Q: The target is acyl carrier protein from Burkholderiales.

Target sequence: MNSIERLQDLIHDKFDVDKSKIDPDAPFADYDIDSLTLAELIFAIEDEFHVNVPDSAATSITTLRGLAQLLDELTSAQTA

Starting minibinder: SMEDMRRLRPLKAKAEELLAAVEEAIAEATDPEVKRDLSKLRTLVILMIESIEEGQDVEQLERKFERYQEDFVEILNQ

A model of the two together, with the target as the first chain:
């Protein structure tokens, strides 16, 4: 399962957002994920994937695809 | 709206009380994992206070506040 699919599942499971509303290329605000919910998502990602998301990276993420790319980079750095 | 403002003011006060309690717990915590979990909760409570000040969805914020209170207790019990 790729990172986008994993994050779509996580958002659905944690925040009860319909997967059909989760457009990976749309801003999070388009489907009711505000900055507070995004912070909750990021912390859930840190817990699930055992990564640390830098604050500077967290503030620049606006789309699911951007978040998925960040997750891929962080998990690669830990195994490298 | 006036109805939202009537609900948001007491919610903000409760969130500020929770923030103070979380910050005190961080200062007293010795377990790094507990301290990290409390620091994450502190961040969420700060962002909630900002969302309250912006007048966002009061029902959602009330549900999140109750969850954060539960999280606080759970972190302290681990």
């Amino acid at each position: 399962m790729n990172s986008i699919e994993r994050l779509q599942d996580l958002i659905h499971d944690k925040f009860d957002v319909d997967k059909s509303k989760i457009d990976p290329d749309a801003p999070f605000a388009d489907y009711d994920i505000d900055s507070l919910t995004l912070a909750e998502l990021i912390f859930a990602i840190e817990d699930e994937f055992h990564v640390n998301v830098p604050d500077s990276a967290a503030t620049s993420i606006t789309t699911l695809r951007g978040l998925a790319q960040l997750l891929d980079e962080l998990t690669s750095a830990q195994t490298a | 709206s006036m109805e939202d403002m009537r609900r948001l003011r007491p919610l903000k006060a409760k969130a500020e009380e929770l923030l103070a309690a979380v910050e005190e717990a961080i200062a007293e915590a010795t377990d790094p994992e507990v301290k990290r979990d409390l620091s994450k909760l502190r961040t969420l409570v700060i962002l909630m206070i900002e969302s309250i000040e912006e007048g966002q969805d009061v029902e959602q914020l009330e549900r999140k506040f109750e969850r954060y209170q539960e999280d606080f207790v759970e972190i302290l019990n681990q």

A: All structures and effects on binding here are computed predictions, not measurements.

Q: What do the binder changes K40V in helix 2 and Y68M in helix 3 do?

A: Predicted binding is sharply reduced against the starting design, our reference. Valine cannot replace Lys40's salt bridges to target Glu46 and Asp47, and methionine lacks the Tyr68 hydroxyl that hydrogen-bonds to target Glu40. Either loss could matter.

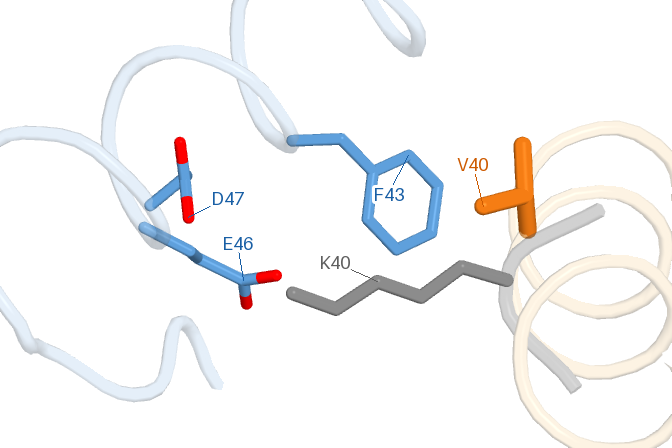
K40V near target Phe43, Glu46 and Asp47, with the old side chain gray, the new one orange and target residues blue. Dashes in these pictures mark polar contacts in a single prediction; only those that persist from model to model count as bonds in the text.

Q: What about K40E with R67K in helix 3?

A: Predicted binding is again greatly reduced, and the variant has no reliable placement. Glutamate would face the target's Glu46 and Asp47, so repulsion is plausible, though replacing Arg67, which pairs with target Glu40, may contribute.

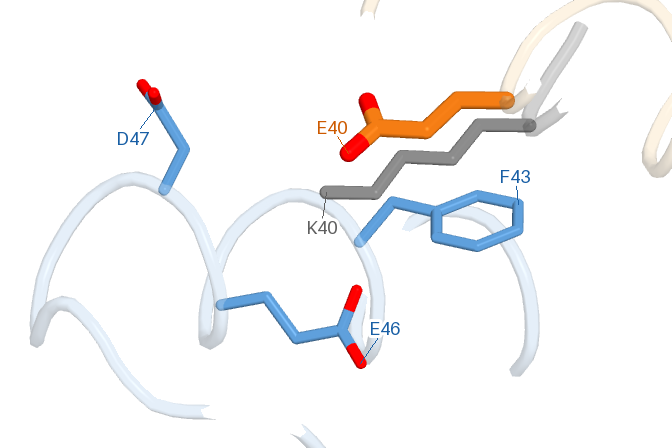
K40E beside target Phe43, Glu46 and Asp47.

Q: And K40H with T43W, a turn along helix 2?

A: This pair reduces predicted binding. Both original residues rest against target Phe43. No dependable complex emerges, but mostly neutral histidine is probably a poor partner for the nearby acids, and tryptophan may be too large.

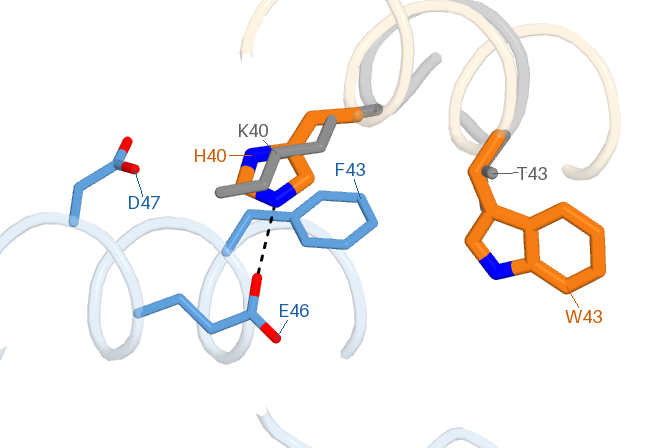
K40H and T43W with target Phe43, Glu46 and Asp47.

Q: How does L47F in helix 2 fare with Q56G in the following loop?

A: Predicted binding is reduced. Leu47 only grazes target Ser35, Leu36 and Ala39, as Gln56 does target Asp34. The new contacts are uncertain; the ring might crowd the interface, or glycine might loosen the loop.

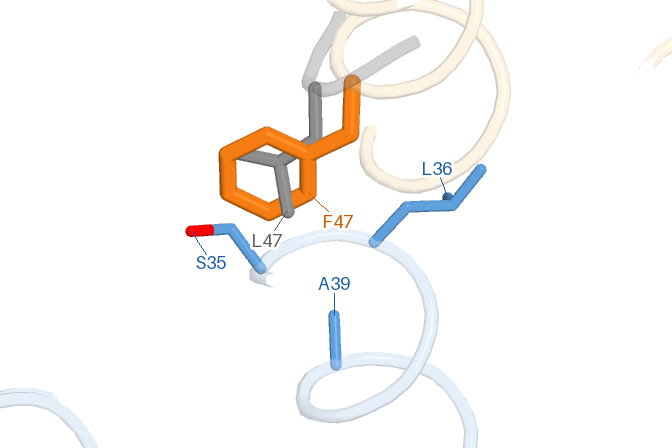
L47F near target Ser35, Leu36 and Ala39.

Q: Suppose K40A, L44N and M48Q in helix 2 join L61Q in helix 3?

A: There is a large reduction in predicted binding. Leu44 normally nestles among target Leu36, Ala39, Glu40 and Phe43, while Met48 and, marginally, Leu61 meet that same leucine. Polar amides probably suit this largely nonpolar patch poorly, but Lys40's charge disappears too.

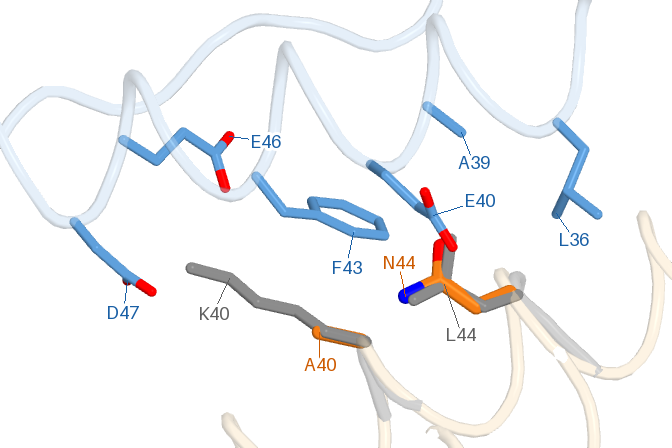
L44N and K40A laid onto the reference pose, with target Leu36, Ala39, Glu40, Phe43, Glu46 and Asp47.

Q: What does K64H in helix 3 do alone?

A: It reduces predicted binding. Lys64 lies against target Leu36 and Glu40, forming a salt bridge with the latter and a hydrogen bond with target Thr37. Shorter, mostly uncharged histidine may not sustain these links, although its placement is unresolved.

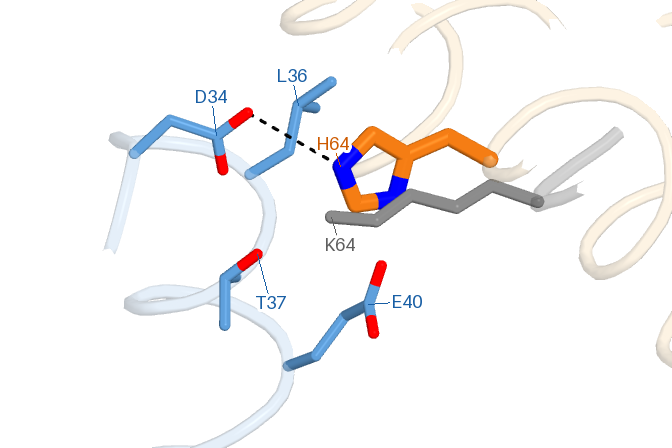
K64H among target Asp34, Leu36, Thr37 and Glu40.

Q: And L47W by itself?

A: Predicted binding is strongly reduced, with no convincing bound arrangement. Leucine's light contact with target Ser35, Leu36 and Ala39 need not mean spare room: a bulky ring probably cannot fit against that helix.

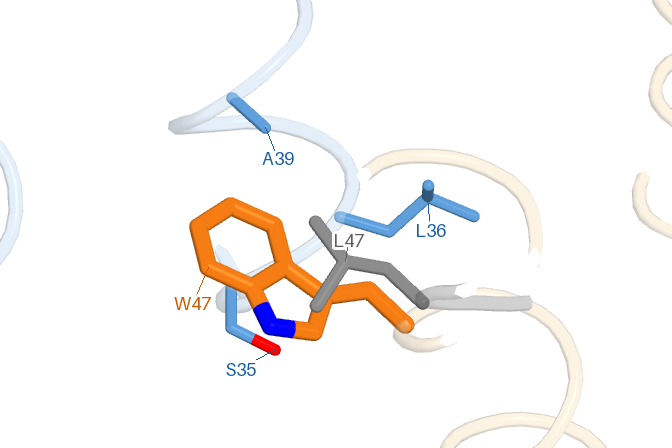
L47W facing target Ser35, Leu36 and Ala39.

Q: What follows from Q56I with K64M?

A: The result is greatly reduced predicted binding. Methionine resembles Lys64 in shape but lacks the charged tip that engages target Thr37 and Glu40. That may explain it, though the loop change near target Asp34 cannot be excluded.

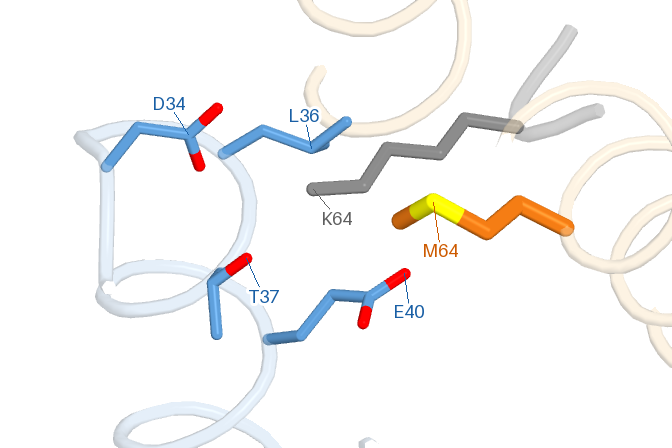
K64M with target Asp34, Leu36, Thr37 and Glu40.

Q: How about P10A in helix 1, plus T43V, M48L and Q56S?

A: Together they reduce predicted binding. Val43 and Leu48 preserve contact with target Phe43 and Leu36, respectively, and position 10 stays off the interface. Ser56 loses a faint touch on target Asp34, and Lys64 stops packing against target Glu40, but no single cause stands out.

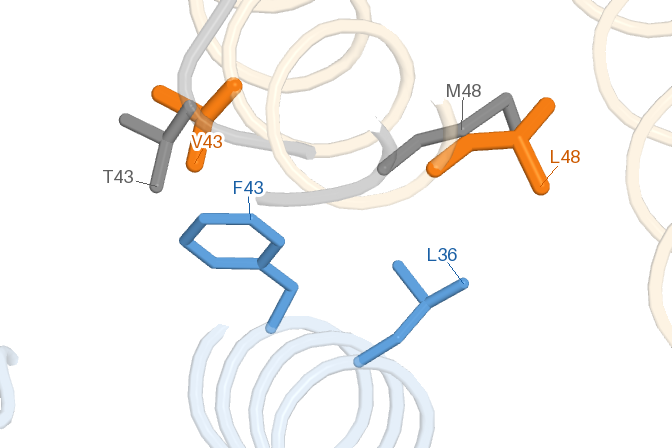
T43V and M48L beside target Leu36 and Phe43.

Q: What happens with T43I and Y68R?

A: Predicted binding is reduced. Ile43 still meets target Phe43, while Arg68 trades tyrosine's hydrogen bond and packing with target Glu40 for a salt bridge. However, binder Arg67 loses its own bridge to that glutamate, and Leu44 leaves target Leu36. The new charge pair may merely displace an existing one.

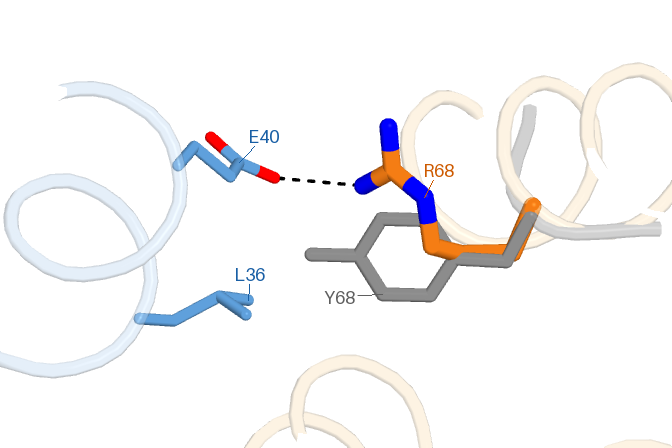
Y68R near target Leu36 and Glu40.

Q: And T43V, K64L and R67Y, with Q60E in the loop?

A: Predicted binding is steeply reduced, leaving no trustworthy complex. Both binder residues that form salt bridges with target Glu40, Lys64 and Arg67, are gone, and Glu60 adds negative charge near target Asp34. This probably suits the acidic surface badly.

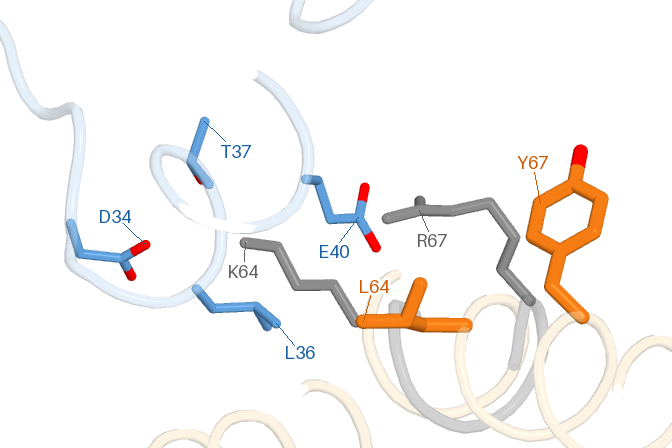
K64L and R67Y with target Asp34, Leu36, Thr37 and Glu40.

Q: What about K40R with R67K?

A: Predicted binding is improved, and this variant becomes the reference. Arg40 keeps lysine's contacts with target Phe43, Glu46 and Asp47; its broader charged group may span the acids better. Yet Lys67 loses the bridge to target Glu40, and Lys64 loses its packing there and its hydrogen bond to target Thr37. The contacts alone do not explain the gain.

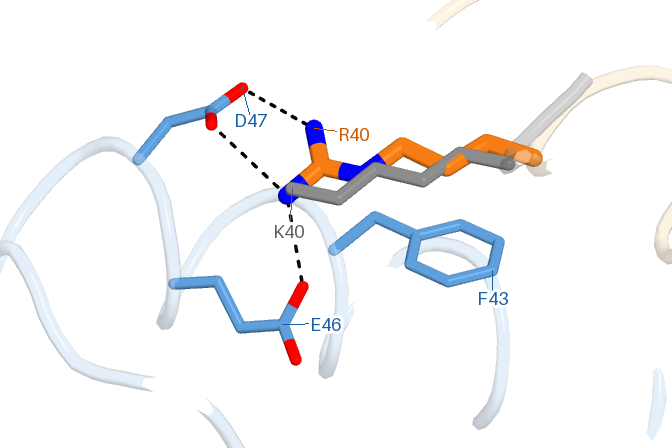
K40R beside target Phe43, Glu46 and Asp47.

Q: From there, what does L47R do?

A: It reduces predicted binding substantially. In this reference, Leu47 sits against target Leu36. Arginine's position is uncertain, but a long, charged chain probably fits poorly in that snug, nonpolar spot.

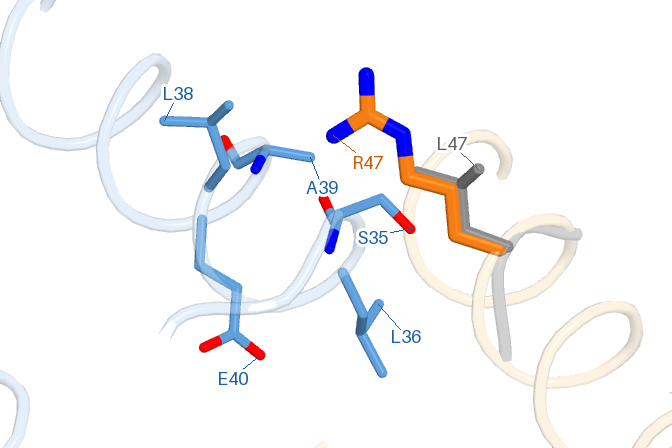
L47R laid onto the reference pose, with target Ser35, Leu36, Leu38, Ala39 and Glu40.

Q: How does K64H fare on this reference?

A: Here predicted binding is improved, so the change is kept. His64 gives up lysine's salt bridge to target Glu40, stays against target Leu36, and both touches and hydrogen-bonds to target Asp34. Binder Met48 also takes over from Leu44 in contacting that leucine. The same change hurt earlier, perhaps because Lys64 then had more contacts to lose.

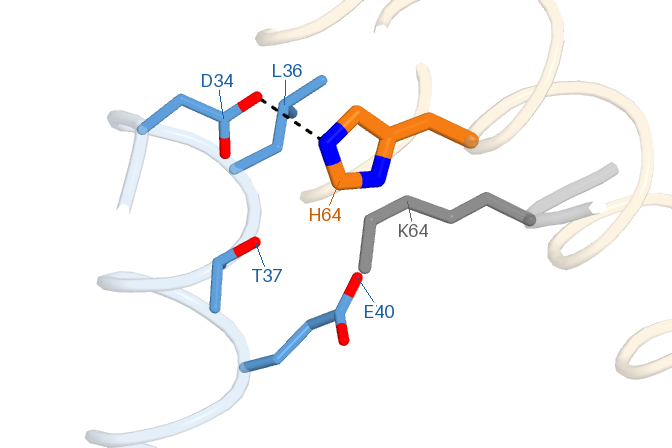
K64H near target Asp34, Leu36, Thr37 and Glu40.

Q: And I52A in helix 2?

A: Predicted binding is essentially unchanged, and the reference keeps Ile52. Neither side chain makes lasting contact with the target, which probably explains the indifference.

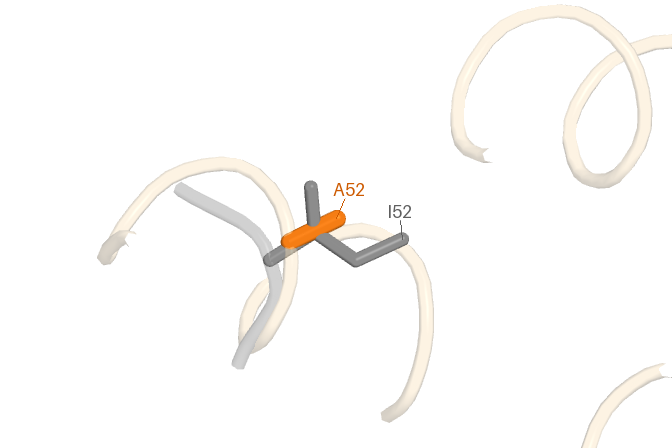
I52A, with no target residue close enough to draw.

Q: What comes of combining M48V, S51N and E54A in helix 2 with Q60N?

A: They improve predicted binding, and all are carried forward. Val48 retains contact with target Leu36, and Asn51 hydrogen-bonds to target Ser35, which Ser51 only brushes. Asn60 eases away from target Asp34, while binder Asp57 settles against it and hydrogen-bonds to target Ser35's backbone and side chain. Position 54 stays off the interface. The added bonds may account for the gain, but no change is isolated.

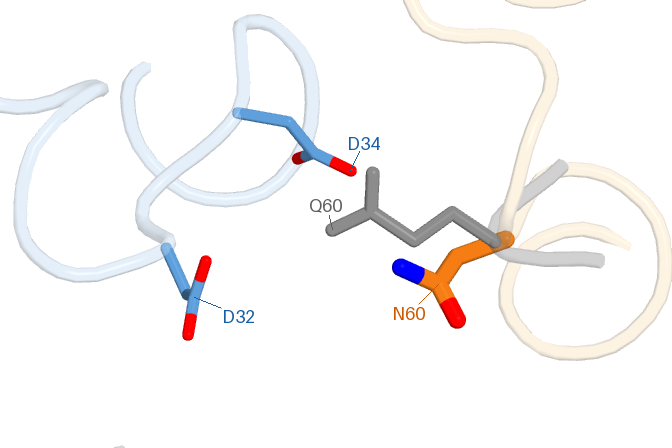
Q60N beside target Asp32 and Asp34.

Q: What about R40K with L47Y?

A: Predicted binding is sharply reduced. Lys40 keeps target Phe43 and Asp47 but loses arginine's bridge to target Glu46. Tyr47 touches target Ala39 as well as Leu36, yet its bulk may be costly, as earlier rings there suggest. Either change could be responsible.

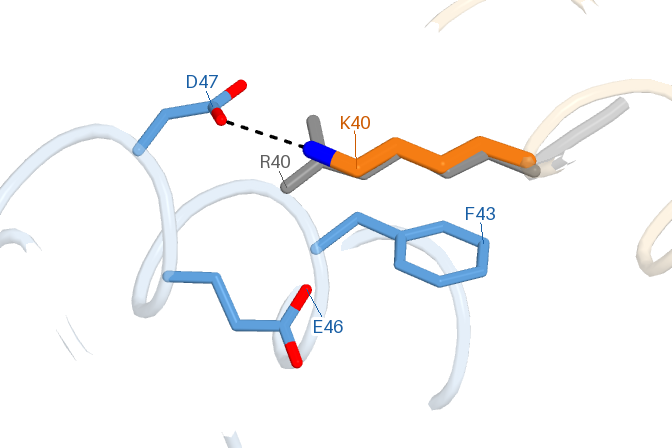
R40K with target Phe43, Glu46 and Asp47.

Q: Which design is best overall?

A: The one carrying K40R, M48V, S51N, E54A, Q60N, K64H and R67K. Its predicted binding is greatly improved over the start, and its interface is modelled with confidence.

Final sequence: SMEDMRRLRPLKAKAEELLAAVEEAIAEATDPEVKRDLSRLRTLVILVIENIEAGQDVENLERHFEKYQEDFVEILNQ

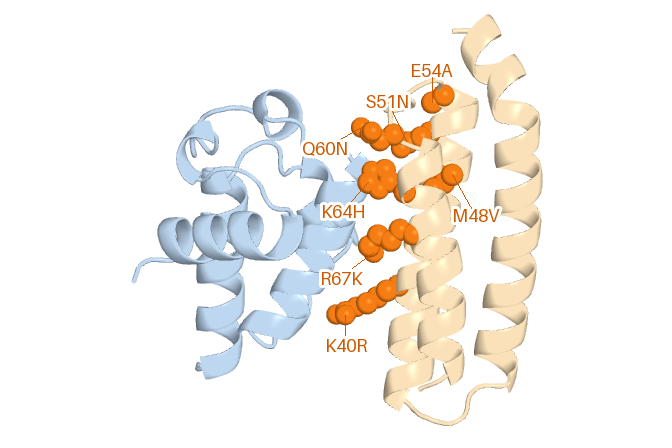
The final complex, with the target pale blue, the binder pale orange and side chains that differ from the start as orange spheres.

Q: What does this target want from a binder?

A: The predictions favor a compact, mostly nonpolar center flanked by positive charge and hydrogen bonds. Binder Thr43, Leu44, Leu47 and Val48 cover target Leu36, Ala39 and Phe43. At one end, binder Arg40 pairs with target Glu46 and Asp47, and binder Arg36 also reaches the latter. At the other, binder Asn51, Asp57 and His64 supply hydrogen bonds to target Ser35 or Asp34, while binder Tyr68 holds target Glu40 and Leu36.

They disfavor losing the positive charge at binder position 40, placing aromatic rings or arginine at 47, and probably making the center polar, although only the position 47 warning has support from single changes. Position 64 appears to need a polar side chain, with histidine favored only once K40R and R67K are present.